Student: The target is a DUF86 domain-containing protein from Bacillaceae.

Target sequence: MYNVNRKKIEEILNNLKQVLEIVRPILNYSQEQFIEDKFATLALERAMHISVESIVDVGNYLIDGFIMRDPGSYVDIIEILNDERVIPDEEAIKLKQLVEFRKNLVHDYTRLNYNYLFQLFKEMYNAISNFEKYVYEYLRKELG

Starting binder: SGADEAEYRRLYREFMAEYGGLSTIGQMYALRAVQKRNAGASPRLQRAMRRLRRRLREQSRREIAAQ

Computed backbone of the complex, before any changes:
């Protein structure tokens, strides 16, 4: 049968939820306010990194547990989840853009574009927040 | 389309000739390997493989429900 690590998926999604709540007030900042607040810039950078890793990790647990095709890239993880109808088309478009930013967070962190980070956060917040709902709906449908 | 249907029917026949003796779960593992070997395949073959995967997944669900 399927071998899905539901406990680990739930742990990752619960942590992501807590992280998003911490940075949620930043949605109401002006761009200037954000750039000048060094605590907010570090907090958001970390929160967005956690968001990307959480989505990728949950994606991999679903891919392995449901015997989906092997991903060729981080972005391909999102494509697989969309192909399998874990997430709808509009969610996949957003999350592919977010995951493409992973290399900047991991490798180019000394030259990170904080204006773009803030813009991306505002554009992606709802998509990141809704990911949990789509994952739990899929688990309920496929596992009963 | 007719070309998509023909490609799918060919894929299905070839897949079942080689892997039809496996359980449905075993066939899903086999298809994962086939998809990996054909990562650069035409869009038509890729669509056919996705269609085959959906069929195997539905079959697995029916087998579970009939338990």
């Amino acid at each position: 049968m399927y071998n899905v690590n539901r406990k680990k998926i739930e742990e990752i999604l619960n942590n992501l939820k807590q992280v998003l709540e911490i940075v949620r007030p930043i949605l109401n900042y002006s761009q200037e306010q954000f750039i000048e607040d060094k605590f907010a810039t570090l907090a958001l950078e970390r929160a967005m990194h956690i968001s990307v890793e959480s989505i990728v990790d949950v994606g991999n647990y679903l891919i392995d547990g449901f015997i989906m095709r092997d991903p060729g890239s981080y972005v391909d993880i999102i494509e697989i989840l969309n192909d399998e109808r874990v997430i709808p088309d509009e969610e996949a478009i957003k999350l592919k853009q977010l995951v493409e930013f992973r290399k900047n967070l991991v490798h180019d962190y000394t030259r990170l574009n904080y204006n773009y980070l803030f813009q991306l956060f505002k554009e992606m917040y709802n998509a990141i927040s809704n990911f949990e709902k789509y994952v739990y709906e899929y688990l309920r449908k496929e596992l009963g | 389309s007719g070309a998509d249907e023909a490609e799918y029917r060919r894929l299905y026949r070839e897949f079942m000739a080689e892997y039809g003796g496996l359980s449905t779960i075993g066939q899903m593992y086999a298809l994962r390997a086939v998809q990996k070997r054909n990562a650069g395949a035409s869009p038509r073959l890729q669509r056919a493989m996705r269609r085959l995967r959906r069929r195997l997944r539905e079959q697995s669900r029916r087998e579970i429900a009939a338990q």

Tutor: All structures and outcomes here are computed predictions, with no experiment behind them.

Student: What does Q35A/K36L do to the starting binder?

Tutor: It ranks about the same, so the starting design remains the incumbent. Binder Q35 rests against target R69, and K36, also in helix 2, grazes target D70. The mutant cannot be placed reliably, so its contacts are unknown.

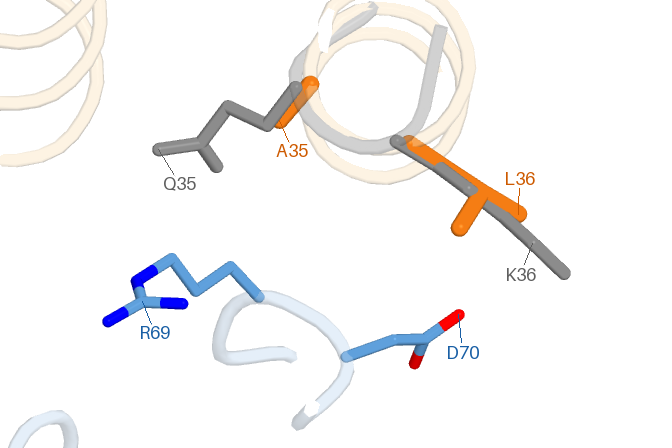
Q35A/K36L near target R69 and D70, with old side chains gray, new ones orange and target residues blue. These views use one predicted model apiece and draw its polar contacts as dashes; the text follows the consensus of the predictions, so the two can differ.

Student: What about E7A/R54W?

Tutor: That mutant ranks far higher and becomes the incumbent. Binder position 7, in helix 1, makes no lasting target contact before or after. In helix 3, R54 has none either, whereas W54 hydrogen-bonds to the backbone of target D83. That bond may help, but the edits come together, so neither can take the credit.

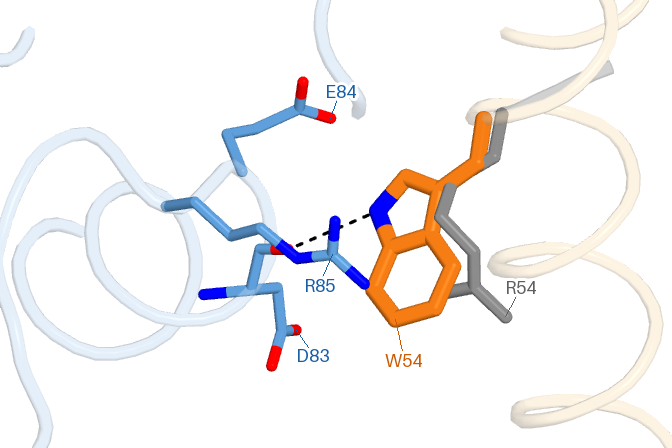
R54W beside target D83, E84 and R85.

Student: And R61Y?

Tutor: It is predicted to be severely damaging and is dropped. Binder R61, in helix 3, forms a salt bridge with target E142. Tyrosine lacks the positive charge, which may be why no convincing binding arrangement emerges.

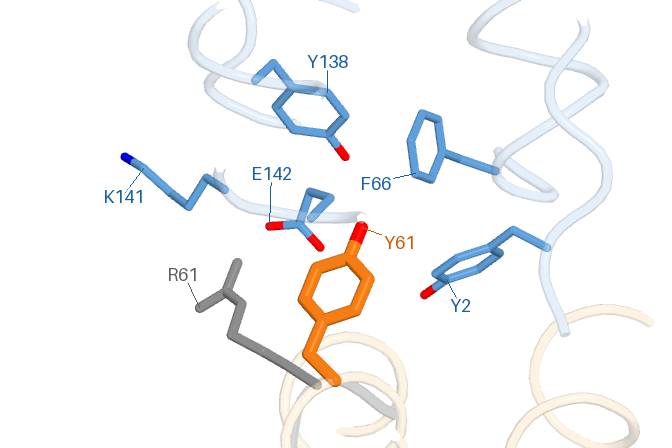
R61Y overlaid on the earlier pose, with target Y2, F66, Y138, K141 and E142.

Student: How does K36I/R61V fare?

Tutor: It ranks far lower, and the incumbent stays. There, binder K36 and R61 form salt bridges with target D70 and E142, respectively. Hydrocarbon side chains cannot keep either, and the mutant's placement is uncertain. Lost charge pairing is a likely cause, though each edit's share is unknown.

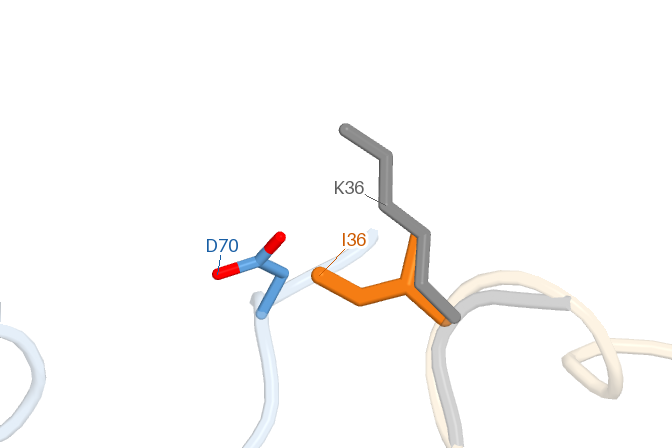
K36I overlaid on the earlier pose, with target D70.

Student: What happens with R57M?

Tutor: By the model, it is much less likely to bind, so arginine stays. From helix 3, binder R57 makes a salt bridge and a backbone hydrogen bond with target E84, and leans on target E142. The mutant has no dependable pose. Methionine is long but uncharged, suggesting that arginine's charged, hydrogen-bonding tip is what matters.

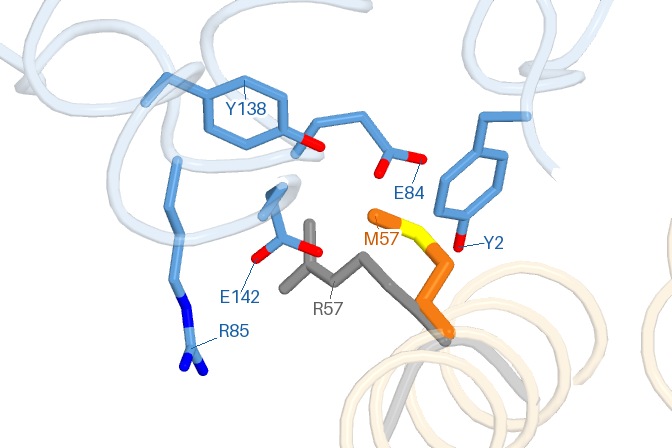
R57M overlaid on the earlier pose, with target Y2, E84, R85, Y138 and E142.

Student: And R32H?

Tutor: It is far inferior by the score and is discarded. Binder R32, in helix 2, lies along target loop residues I67, M68 and D70. Histidine is shorter and mostly neutral, so it probably cannot span that surface or complement the aspartate, though the mutant's geometry is unresolved.

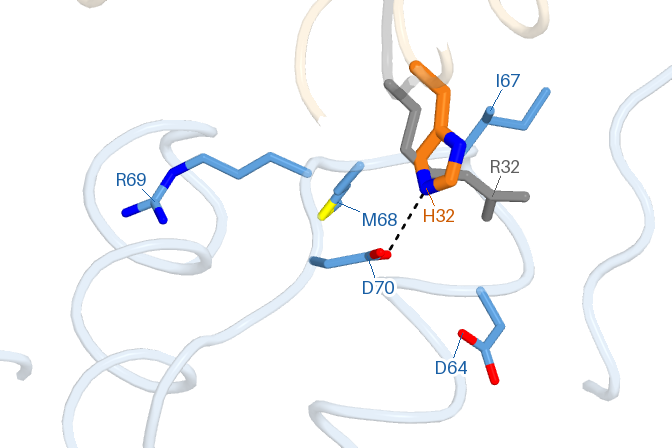
R32H with target D64, I67, M68, R69 and D70.

Student: What does R61I do?

Tutor: It is predicted to destabilize the complex greatly, so R61 is retained. The salt bridge to target E142 gives way to a glancing touch, and the binder shifts. Binder R57 loses its salt bridge and hydrogen bond with target E84, while binder R32 trades packing against target M68 for a bond to its backbone. Together with R61Y, this suggests that the charge at 61 helps anchor helix 3.

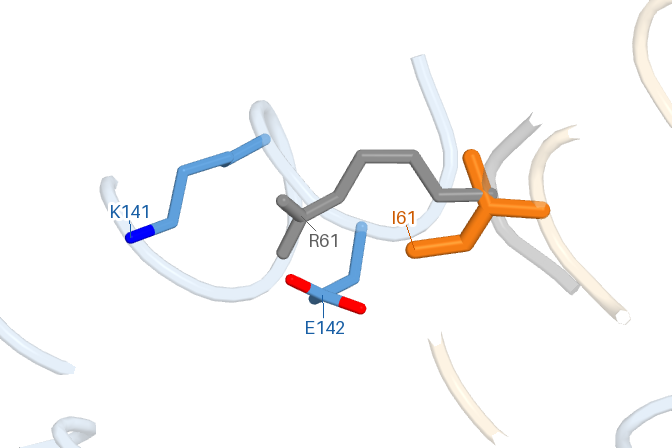
R61I beside target K141 and E142.

Student: How about I25T?

Tutor: It ranks far lower and is set aside. Binder I25, in helix 2, nestles against target M1, Y2 and I67. Threonine brings a hydroxyl that probably suits this greasy patch poorly, and the mutant finds no trustworthy pose.

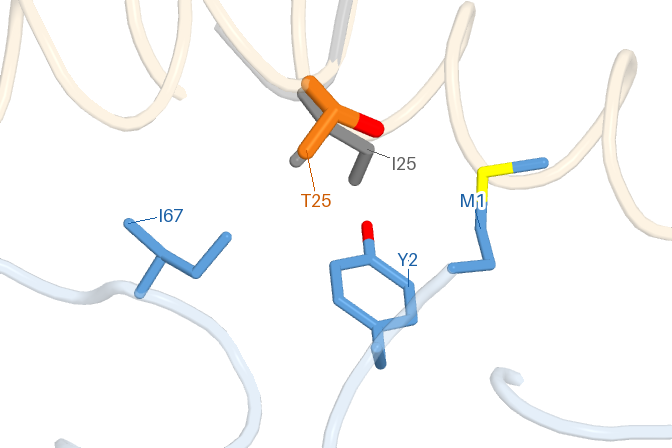
I25T overlaid on the earlier pose, with target M1, Y2 and I67.

Student: And S60V?

Tutor: This edit is predicted to be highly advantageous, giving a new incumbent. Binder S60, in helix 3, hydrogen-bonds to target Y2, whereas valine packs against it. Binder R57 also gains a hydrogen bond to target Y138 and a salt bridge with target E142. A nonpolar neighbor may suit the tyrosine ring better while helping to position that arginine.

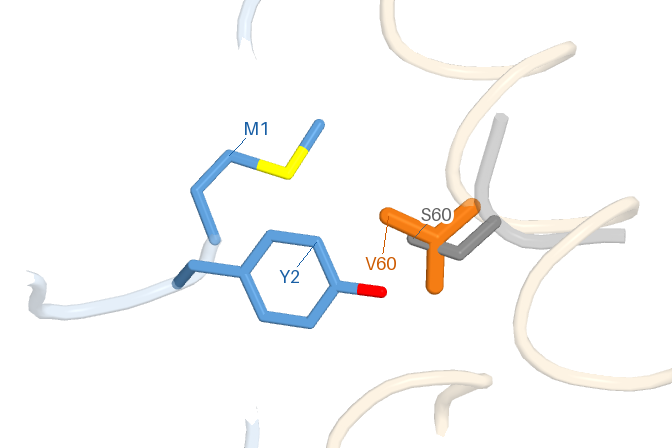
S60V beside target M1 and Y2.

Student: What comes of I25V?

Tutor: It is predicted to be tolerated, without a gain, so I25 stays. Valine still touches target M1 but no longer reaches Y2 or I67. Since valine and threonine are similar in size, polarity is the likelier problem with I25T.

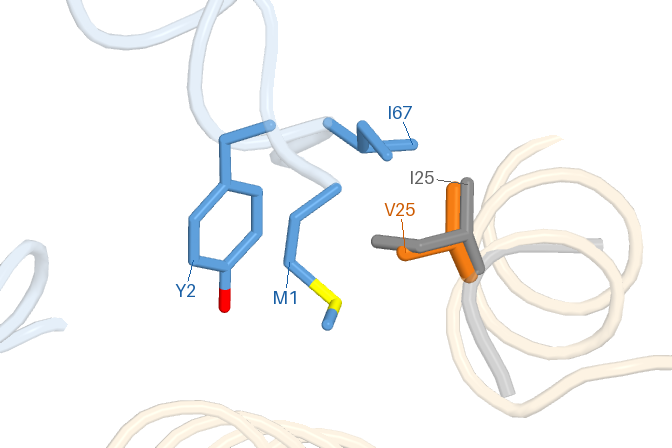
I25V with target M1, Y2 and I67.

Student: What about M49F?

Tutor: It ranks higher and becomes the incumbent. Neither side chain at this helix 3 position touches the target consistently. Elsewhere, binder R57 gains hydrogen bonds to target Y2 and the F66 backbone, losing its bond to the E84 backbone. Binder R53 loses its bonds to the backbone of target F66 and I67. Any effect seems indirect, and the contacts do not explain the gain.

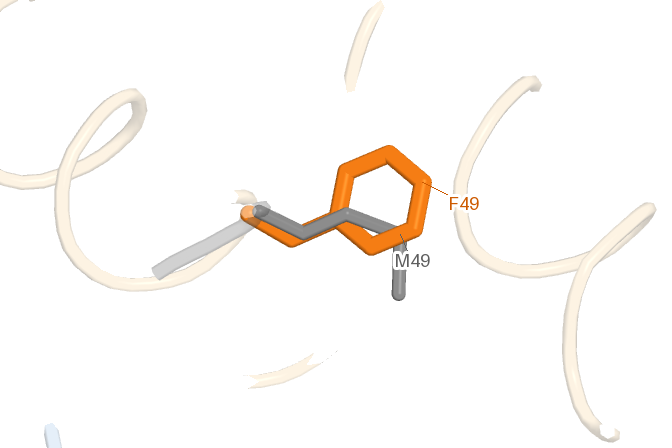
M49F, with no target residue near enough to draw.

Student: How does W54R turn out?

Tutor: It is about level by the score, so W54 stays. Both side chains hydrogen-bond to the backbone of target D83. Tryptophan also rests on target R85, whereas arginine puts a like charge near it, and binder R50 loses its salt bridge with target D83. Tryptophan thus seems dispensable in this background, which cautions against crediting it alone for the E7A/R54W gain.

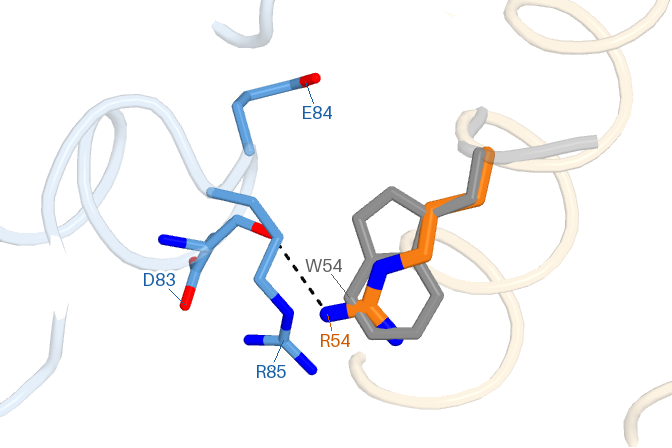
W54R beside target D83, E84 and R85.

Student: And M28L/I64R?

Tutor: The ranking is essentially unchanged, and neither edit is kept. In helix 2, binder L28 covers target Y2 and I67 as methionine does. In helix 3, binder I64 touches target M1 and L143. Arginine keeps the L143 contact and swaps M1 for hydrogen bonds to the backbone of target K141 and E142, perhaps an even trade.

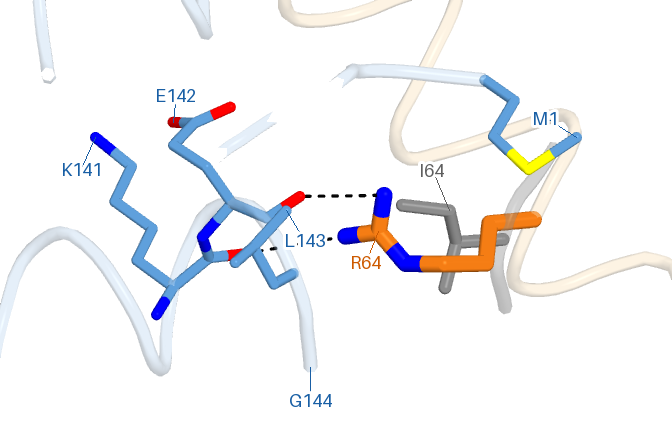
I64R with target M1, K141, E142, L143 and G144.

Student: What does V60I do?

Tutor: By the model, it is about as likely to bind, so valine remains. Isoleucine also sits against target Y2. Binder R57 moves its packing from target E142 to F66, and binder M28 loses touch with target Y2. The extra bulk appears to rearrange contacts without a net benefit.

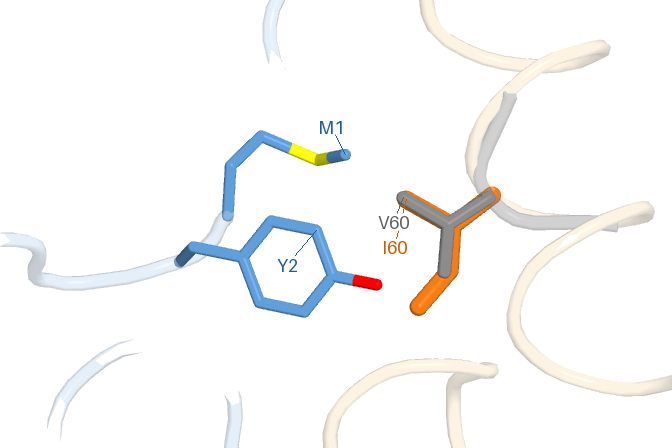
V60I beside target M1 and Y2.

Student: What about I25V on the present incumbent?

Tutor: Again it ranks about the same and is not adopted. Valine keeps target M1 and gives up Y2 and I67, so a smaller nonpolar side chain seems sufficient here too.

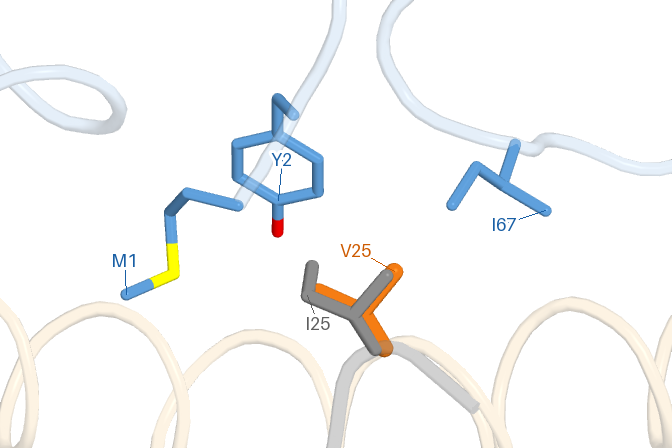
I25V near target M1, Y2 and I67.

Student: And Y29L?

Tutor: It is inferior by the score, so tyrosine stays. Both side chains contact target I67 from helix 2. Binder R53 regains its hydrogen bonds to the backbone of target F66 and I67. Binder R57 returns to the target's E84 backbone, dropping its bonds to Y2 and F66, and binder I64 leaves target L143. The ring may help set how the helices sit, but the local contact does not explain the decline.

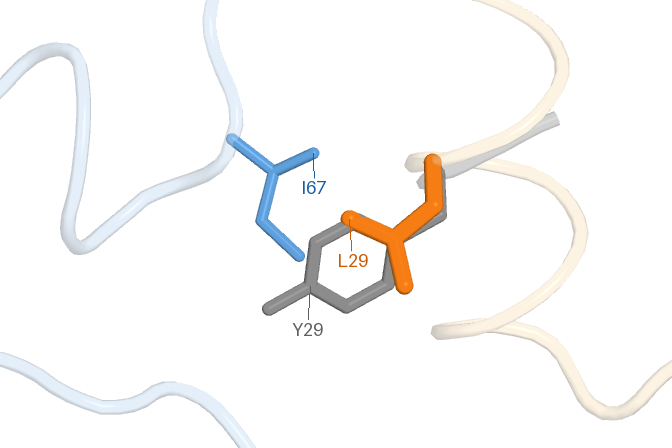
Y29L beside target I67.

Student: How does M28Y fare?

Tutor: It is predicted to destabilize the complex severely and is rejected. Binder M28 touches target Y2 and I67, but tyrosine keeps only I67, and the binder moves. Binder Y29 now packs against target N3 and hydrogen-bonds to the backbone of N3 and G65. Meanwhile, binder I25 loses target Y2, and binder R32 loses target I67 and M68. Since leucine preserves methionine's contacts, the rigid ring is probably too bulky here.

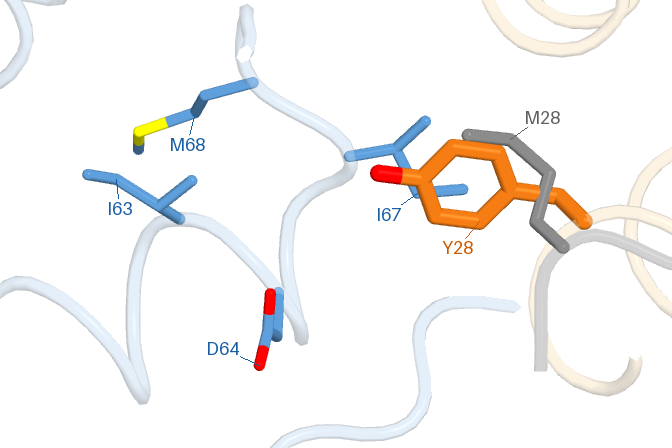
M28Y, with the old binder overlaid on the new pose, near target I63, D64, I67 and M68.

Student: Which design is best overall?

Tutor: The incumbent carrying E7A/M49F/R54W/S60V, which ranks far higher than the start and has a confidently predicted interface.

Final binder: SGADEAAYRRLYREFMAEYGGLSTIGQMYALRAVQKRNAGASPRLQRAFRRLRWRLREQVRREIAAQ

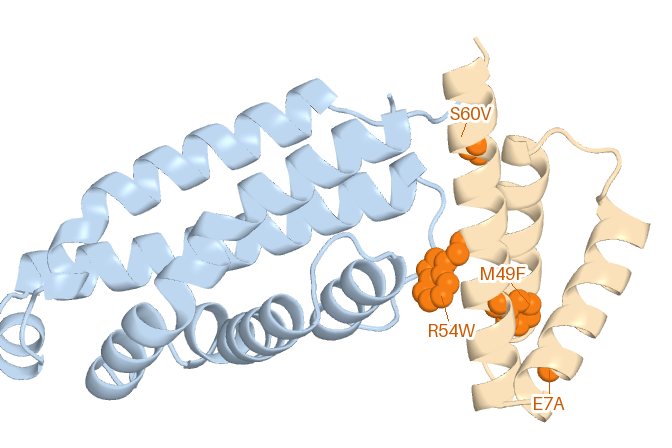
The final complex, with the target pale blue, the binder pale orange and side chains that differ from the start as orange spheres.

Student: What does this target want from a binder?

Tutor: The predictions favor positive charges facing its acidic residues. Binder R57 pairs with target E84 and binder R61 with target E142, while binder R32 stretches over target I67 and M68. Every tested replacement of these arginines ranks far lower. Binder K36, R50 and R53 add salt bridges to target D70, D83 and E84, respectively, though none is tested alone.

Against target M1, Y2 and I67, the predictions favor moderately sized nonpolar side chains: isoleucine or valine at binder positions 25 and 60, and methionine or probably leucine at 28. They prefer tyrosine to leucine at 29 and, for unclear reasons, phenylalanine to methionine at 49. Positions 54 and 64 appear more permissive. By the model, the things to avoid are replacing the anchoring arginines, putting a small polar side chain at 25 or 60, and crowding 28 with a bulky ring.